# Recognizing a helical surface on an Aureimonas monooxygenase

A surface of small alanines, aromatic rings and charged side chains asks two things of a partner: cover the nonpolar parts closely, and leave the polar groups with water or a hydrogen bond. An antibiotic biosynthesis monooxygenase from an unclassified Aureimonas poses this problem to an 89-residue minibinder. All structures and binding effects described here are computed, not measured.

Target sequence: MSDKVFVFAQVIPHEGKADALREALQALVAHTRTEAGFIQYDLHESTEKPDHFAFYEVWADQAALDAHAGSNFMKAHSTRTAEWVQSVSIKTYCKI

Starting binder: DVEEEVDGVTITKADARALADDAGELMIELVELMLEEGSEELRKIYKEAVAELQAIADALQEEGEDPEANRAVAKALIRLIRLLKKYLQ

Modelled complex:
């Protein structure tokens, strides 16, 4: 049994693009929850900085995360939303 | 006919997930169209599609393979894809 992978990601939109990004991120959540190896994929909005978004993710193993990150869907999503995104931070962890 | 496309065919979760990929890509296109046109109808269809995908995701997370459940999911996805394509034309 492979170890689960935990991901904390932040996505910050360009000024004026938060509503567009929020809609696209909700579509991303809906699709990602259909993927093999998905365990948890939750979208959050910062209480301190409105319109800053964060993901908490749990994947069954590294292969599942890699498949998600390299999928045709993720490529399409990233391409179509690129103009709305100021920055992305993605950090992965294993549980100790 | 959706029923004819999947009736009597063994459908795996992997088959259904391929359809979910197609639906997901169409939903991103719908977001772009909503931003261009501002249609309230398109927003409503998008929200309904998100809810449908969530229900499908829940079904796909059930343990094991159940061909009848998988066929039901595939039928729902095919209907969703056809609906989304209708609004994207």
């Amino acid at each position: 049994m492979s170890d689960k992978v935990f991901v904390f990601a932040q996505v910050i939109p360009h000024e004026g693009k938060a509503d567009a990004l929020r809609e696209a991120l909700q579509a991303l959540v809906a699709h990602t929850r259909t993927e093999a190896g998905f365990i948890q994929y939750d979208l959050h909005e910062s209480t301190e900085k409105p319109d800053h978004f964060a993901f908490y993710e749990v994947w069954a193993d590294q292969a599942a995360l890699d498949a998600h990150a390299g999928s045709n869907f993720m490529k399409a999503h990233s391409t179509r939303t690129a103009e709305w995104v100021q920055s992305v931070s993605i950090k992965t962890y294993c549980k100790i | 006919d959706v029923e004819e496309e999947v009736d009597g065919v063994t459908i795996t979760k992997a088959d259904a997930r391929a359809l979910a990929d197609d639906a997901g890509e169409l939903m991103i296109e719908l977001v772009e169209l909503m931003l261009e046109e501002g249609s309230e109808e398109l927003r409503k269809i998008y929200k309904e599609a998100v809810a449908e995908l969530q229900a499908i995701a829940d079904a796909l997370q059930e343990e094991g393979e159940d061909p009848e459940a998988n066929r039901a999911v595939a039928k729902a996805l095919i209907r969703l894809i056809r609906l989304l394509k209708k609004y994207l034309q």

The binder meets the target with its second and third helices. Each variant is made from the running best, initially this starting design.

## Asparagine in place of Ala20, tryptophan in place of Gln61

All told, this variant is predicted to bind far more weakly. Binder Ala20 originally rests against target Thr34, and binder Gln61 against target Phe38. The variant has no reliable binding geometry. Either larger side chain might crowd the interface.

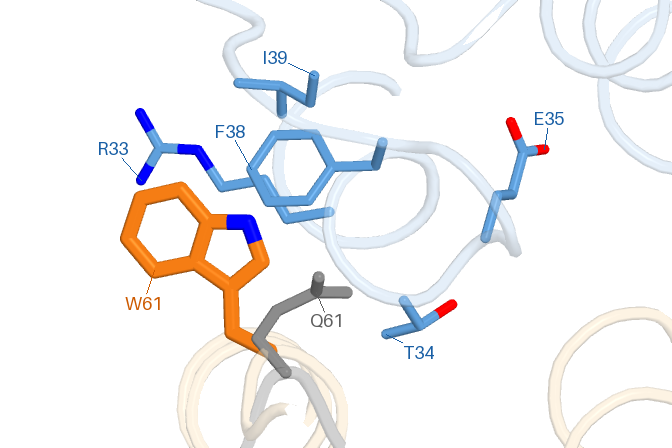
Tryptophan (orange) in place of Gln61 (gray), with target residues including Arg33, Thr34 and Phe38 in blue. These views use one predicted model apiece and draw its polar contacts as dashes; the text follows the consensus of the predictions, so the two can differ.

## Glutamate in place of Asp21

Given this edit, the binder is expected to bind about as well as before. Aspartate hydrogen-bonds to target His31. The longer glutamate lies against target His31 and Asn72 and bonds to the backbone of Asn72 and Phe73. The exchange appears even, and the edit is not kept.

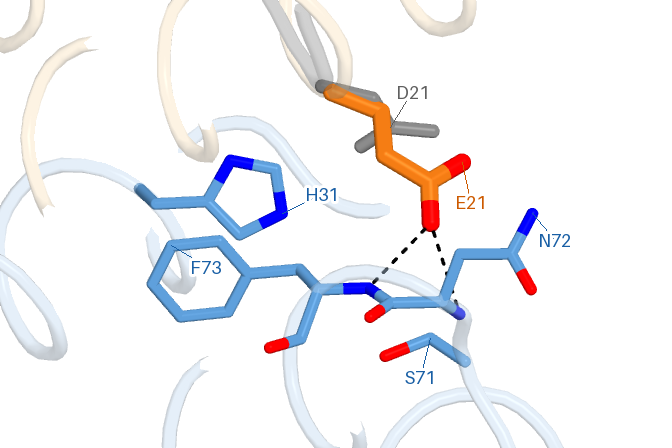
Glutamate in place of Asp21, with target His31, Asn72 and Phe73.

## Asparagine in place of Gln61

Under this edit, predicted affinity holds roughly steady. The shorter amide still touches target Phe38 and adds a hydrogen bond to the backbone of target Arg33, without evident benefit. Gln61 stays.

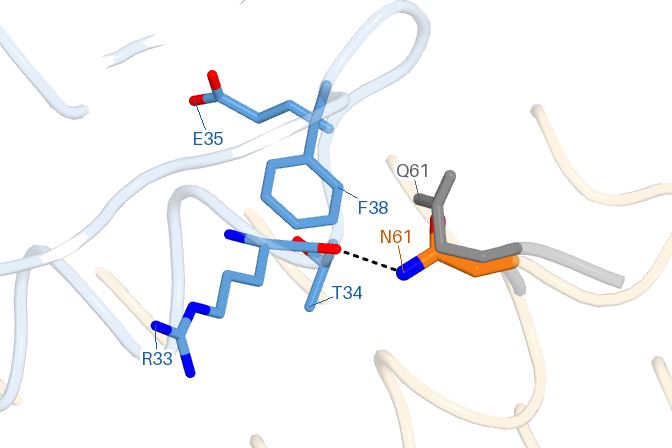
Asparagine in place of Gln61, with target Arg33 and Phe38.

## Lysine in place of Arg17

The lysine variant is expected to bind far more weakly. Arginine hydrogen-bonds to the backbone of target Thr34 and lies along the adjoining loop at Glu35 and Ala36. With lysine, the binder cannot be placed with confidence, which suggests that positive charge alone is insufficient here.

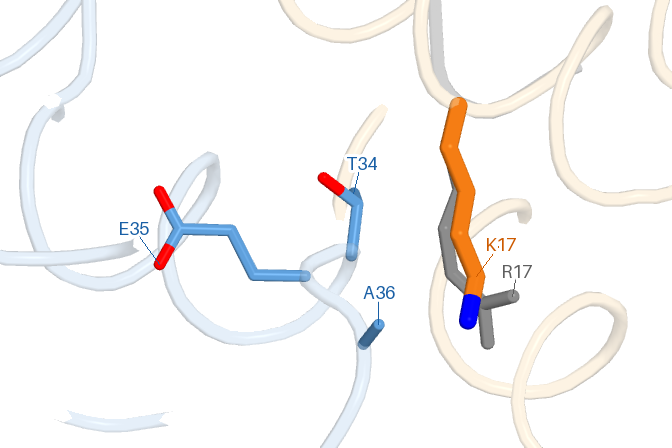
Lysine in place of Arg17, with target Thr34, Glu35 and Ala36.

## Isoleucine in place of Glu25

If the binder is given this isoleucine, it is predicted to bind better. Glutamate touches target Phe73, while isoleucine reaches both Phe73 and Ala76. A branched hydrocarbon plausibly suits this nonpolar patch better than a carboxylate, which is costly to strip of water.

Elsewhere, binder Glu32 meets target Trp84, binder Glu29 eases away from target Arg80, and binder Arg43 loses its salt bridge to target Glu23. This variant becomes the running best.

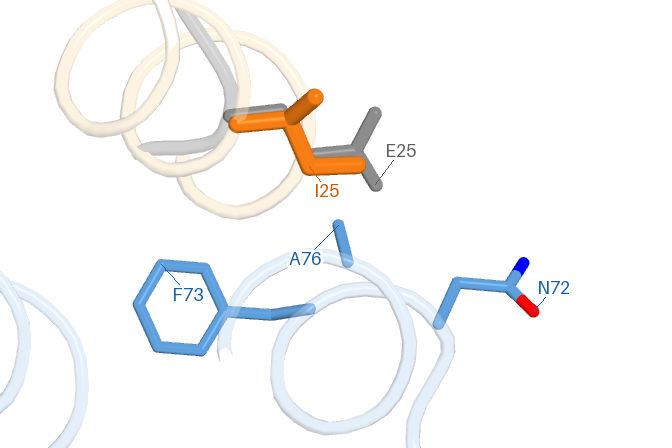
Isoleucine in place of Glu25, with target Asn72, Phe73 and Ala76.

## Methionine in place of Arg17

Under this edit, computed affinity goes down. Methionine retains target Ala36 but gives up Glu35 and the hydrogen bond to the Thr34 backbone, losses that may account for part of the decline. Binder Leu53 gains contact with target His31 and Thr34, apparently without compensating.

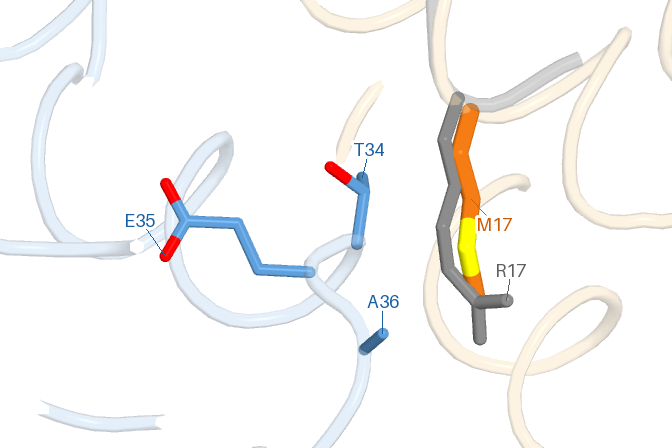
Methionine in place of Arg17, with target Thr34, Glu35 and Ala36.

## Histidine in place of Glu29, lysine in place of Ala57

Overall, this variant is predicted to bind much more weakly. In the running best, binder Glu29 only grazes target Arg80, whereas binder Ala57 sits against target Arg33 and Thr34. No dependable complex emerges after the edits. Lysine could crowd or repel Arg33, but its effect cannot be separated from the histidine's.

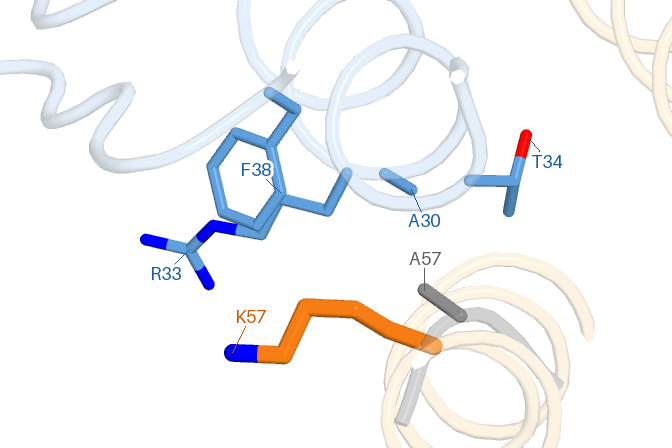
Lysine in place of Ala57, with target Ala30, Arg33, Thr34 and Phe38.

## Aspartate in place of Gly24

Given this aspartate, the binder is expected to bind far worse. The glycine, in the second helix, just brushes target His31 and Phe73, and the variant finds no convincing fit. Glycine probably leaves room for those rings, where aspartate would insert both bulk and charge.

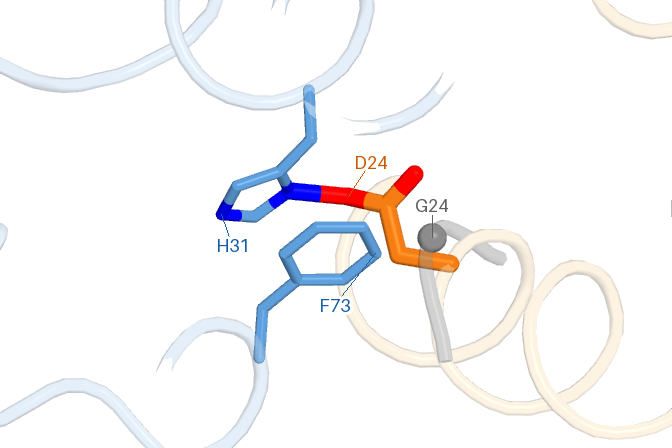
Aspartate in place of Gly24, with target His31 and Phe73.

## Glutamate in place of Asp21, alongside Ile25

Under this edit, predicted affinity now goes up. Glutamate again trades the hydrogen bond to target His31 for bonds to the backbone of Asn72 and Phe73, and this time nestles against all three residues. Binder Ile25 also reaches target Asn72, while binder Gln54 loses its bond to target Arg33.

The same edit was neutral beside Glu25. Binder positions 21 and 25 lie one helical turn apart, so removing the neighbouring negative charge may let glutamate settle more favorably. The running best now carries Glu21 and Ile25.

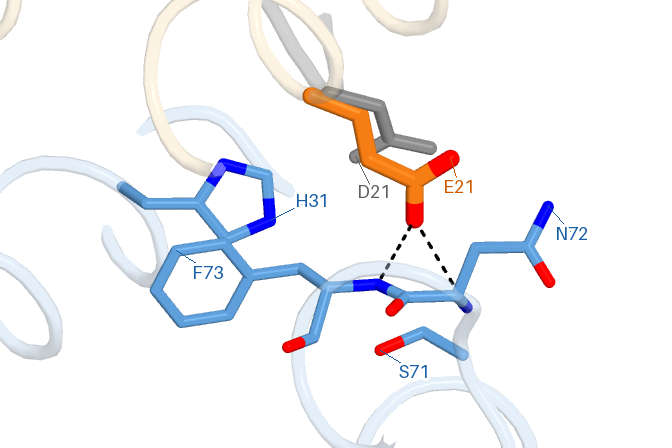
Glutamate in place of Asp21, with target His31, Ser71, Asn72 and Phe73.

## Isoleucine in place of Ala20, tryptophan in place of Glu21

All told, this variant is expected to bind far more weakly. Binder Ala20 had fitted against target Thr34, and binder Glu21 had bonded to the target backbone; now the binder's placement is uncertain. Tryptophan cannot accept hydrogen bonds as a carboxylate does, and isoleucine may be too large, so either could be responsible.

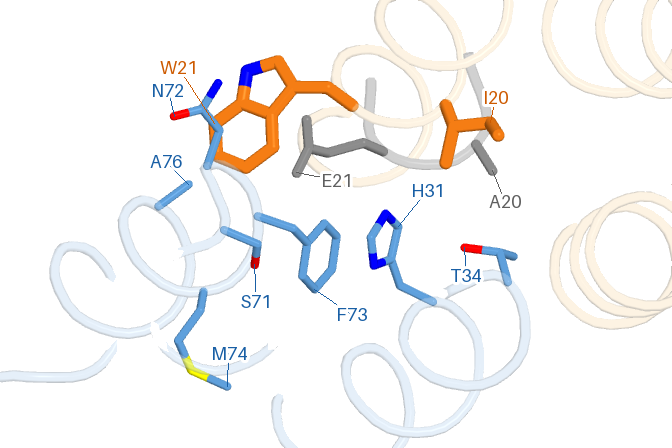
Tryptophan in place of Glu21 and isoleucine in place of Ala20, with target His31, Thr34, Asn72 and Phe73.

## Lysine in place of Leu35, arginine in place of Ala57

With these edits, the binder is predicted to bind much worse. Binder Leu35 had touched target Ala20 and Glu23, and binder Ala57 target Arg33 and Thr34. The variant yields no trustworthy arrangement. Both edits put long, charged chains at nonpolar binder positions, and either may disrupt the fit.

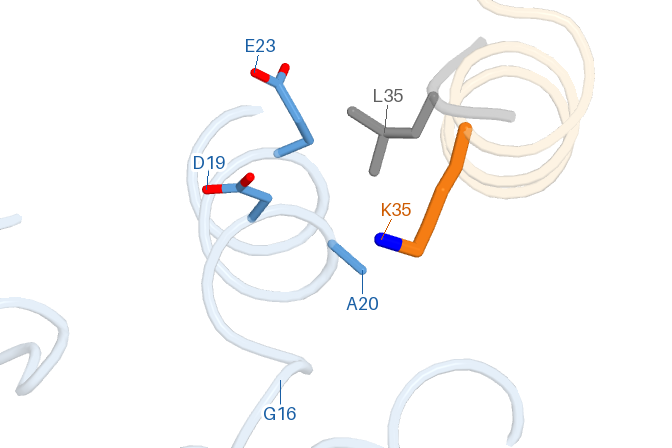
Lysine in place of Leu35, overlaid on the earlier design's pose, with target Asp19, Ala20 and Glu23.

## Valine in place of Arg17, arginine in place of Ile28

Under this pair, modelled affinity drops sharply, and the bound geometry is unresolved. Valine's side chain cannot reproduce arginine's hydrogen bond to target Thr34. Binder Ile28 normally lies among target Phe73, His77 and Arg80, where arginine would probably bury a charge near a like charge. Both edits may contribute.

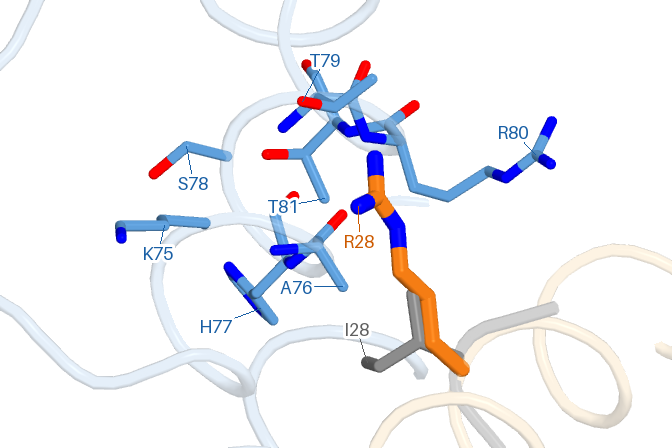
Arginine in place of Ile28, overlaid on the earlier design's pose, with target Ala76, His77 and Arg80.

## Tyrosine in place of Ile11, isoleucine in place of Leu84

On balance, this variant is predicted to bind about the same. Binder position 11 lies in a loop and position 84 in the fourth helix, and neither holds a lasting target contact before or after. Other binder contacts shift around target Glu23, Ala76 and Trp84, and neither edit is kept.

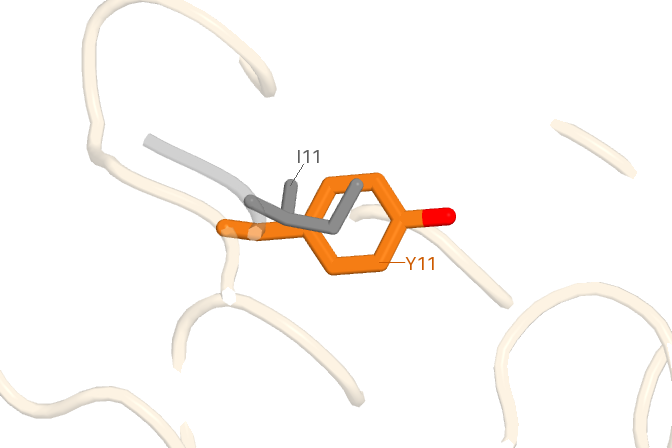
Tyrosine in place of Ile11, with no target residue near enough to be drawn.

## Arginine in place of both Leu53 and Gln61

Given both arginines, the binder is expected to bind far worse. Binder Arg53 keeps leucine's contact with target Ala30 and adds packing and a hydrogen bond to target His31. Binder Arg61 still touches target Phe38 but loses the bonds that glutamine makes, in the running best, to the backbone of target Arg33 and Glu35. Binder Gln54 regains its bond to target Arg33. These mixed changes do not readily explain so large a decline.

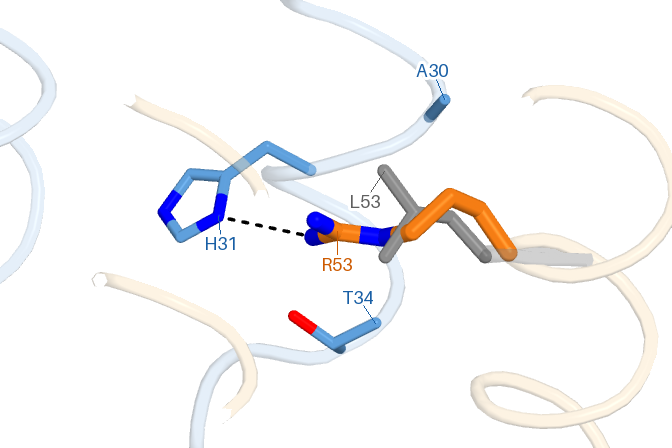
Arginine in place of Leu53, with target Ala30, His31 and Thr34.

## Histidine in place of Arg17

Under this edit, expected affinity goes down. Histidine preserves the bond to the target Thr34 backbone and the contacts with Glu35 and Ala36, so local contacts do not explain the result. Farther off, amid some gains, binder Val31 and Glu32 lose touch with target Trp84. Arginine's particular combination of reach, shape and charge may matter.

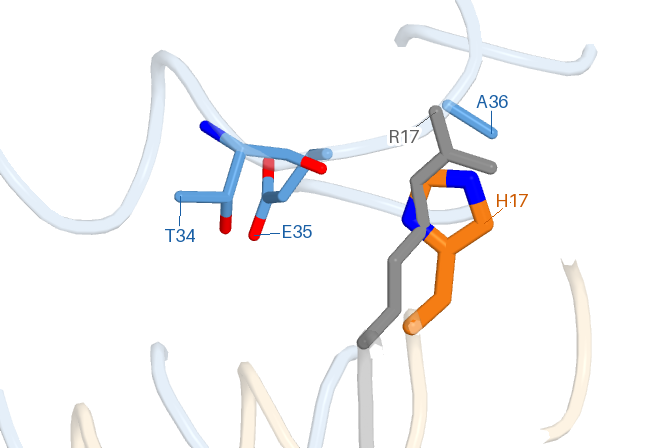
Histidine in place of Arg17, with target Thr34, Glu35 and Ala36.

## Leucine in place of Val31, phenylalanine in place of Tyr46

All told, this variant is predicted to bind more strongly. In the running best, valine touches target Trp84; leucine also reaches target Glu23 and Ala24. Phenylalanine gives up tyrosine's hydrogen bond to the target Glu23 backbone and rests against Glu23 and Ala27.

Binder Met27 and Ile28 pick up target Ala27 and Ala76, respectively, though some other contacts lapse. Fuller nonpolar packing is a plausible cause, but neither edit can be credited alone. Both are kept.

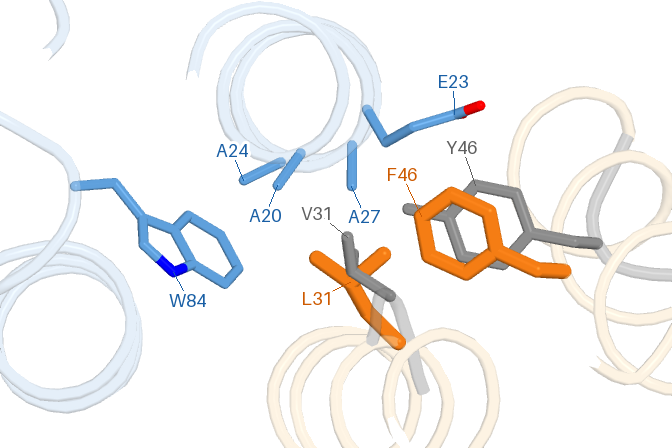
Leucine in place of Val31 and phenylalanine in place of Tyr46, with target Glu23, Ala24, Ala27 and Trp84.

## The resulting design and what the target favors

The best design overall carries Glu21, Ile25, Leu31 and Phe46. It is predicted to bind far better than the start, with a confidently modelled interface.

Final binder: DVEEEVDGVTITKADARALAEDAGILMIELLELMLEEGSEELRKIFKEAVAELQAIADALQEEGEDPEANRAVAKALIRLIRLLKKYLQ

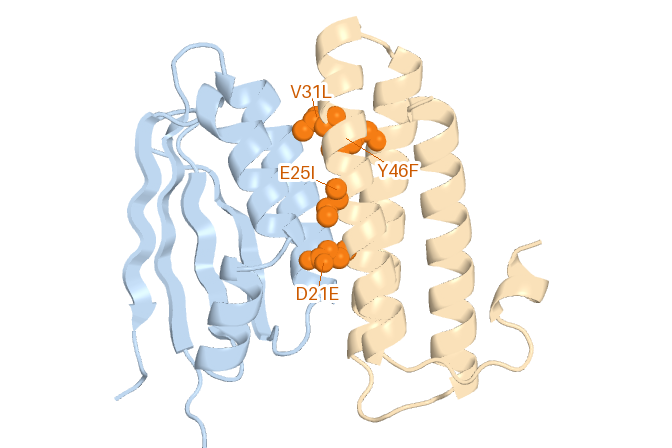
The final complex, with the target pale blue, the binder pale orange and side chains that differ from the start as orange spheres.

The predictions favor a nonpolar centre. Binder Ile25 and Ile28 cover the patch around target Phe73, while binder Leu31, Leu35 and Phe46 cover the surface formed by target Ala20, Ala24, Ala27 and Trp84. Around this centre, the predictions favor polar side chains that reach the target backbone: binder Arg17 to Thr34, an amide at binder position 61 to Arg33, and, once Ile25 is present, binder Glu21 to Asn72 and Phe73. The final model also has salt bridges from binder Glu32 to target Arg80 and from binder Arg43 and Lys47 to target Glu23, though no edit probes them directly.

The predictions argue against replacing binder Arg17, even with lysine, or putting aspartate at binder Gly24. More tentatively, since the evidence comes from paired edits, they favor keeping binder positions 20 and 57 small, avoiding bulky replacements at 21 and 61, and keeping positive charge out of 28, 35 and 53.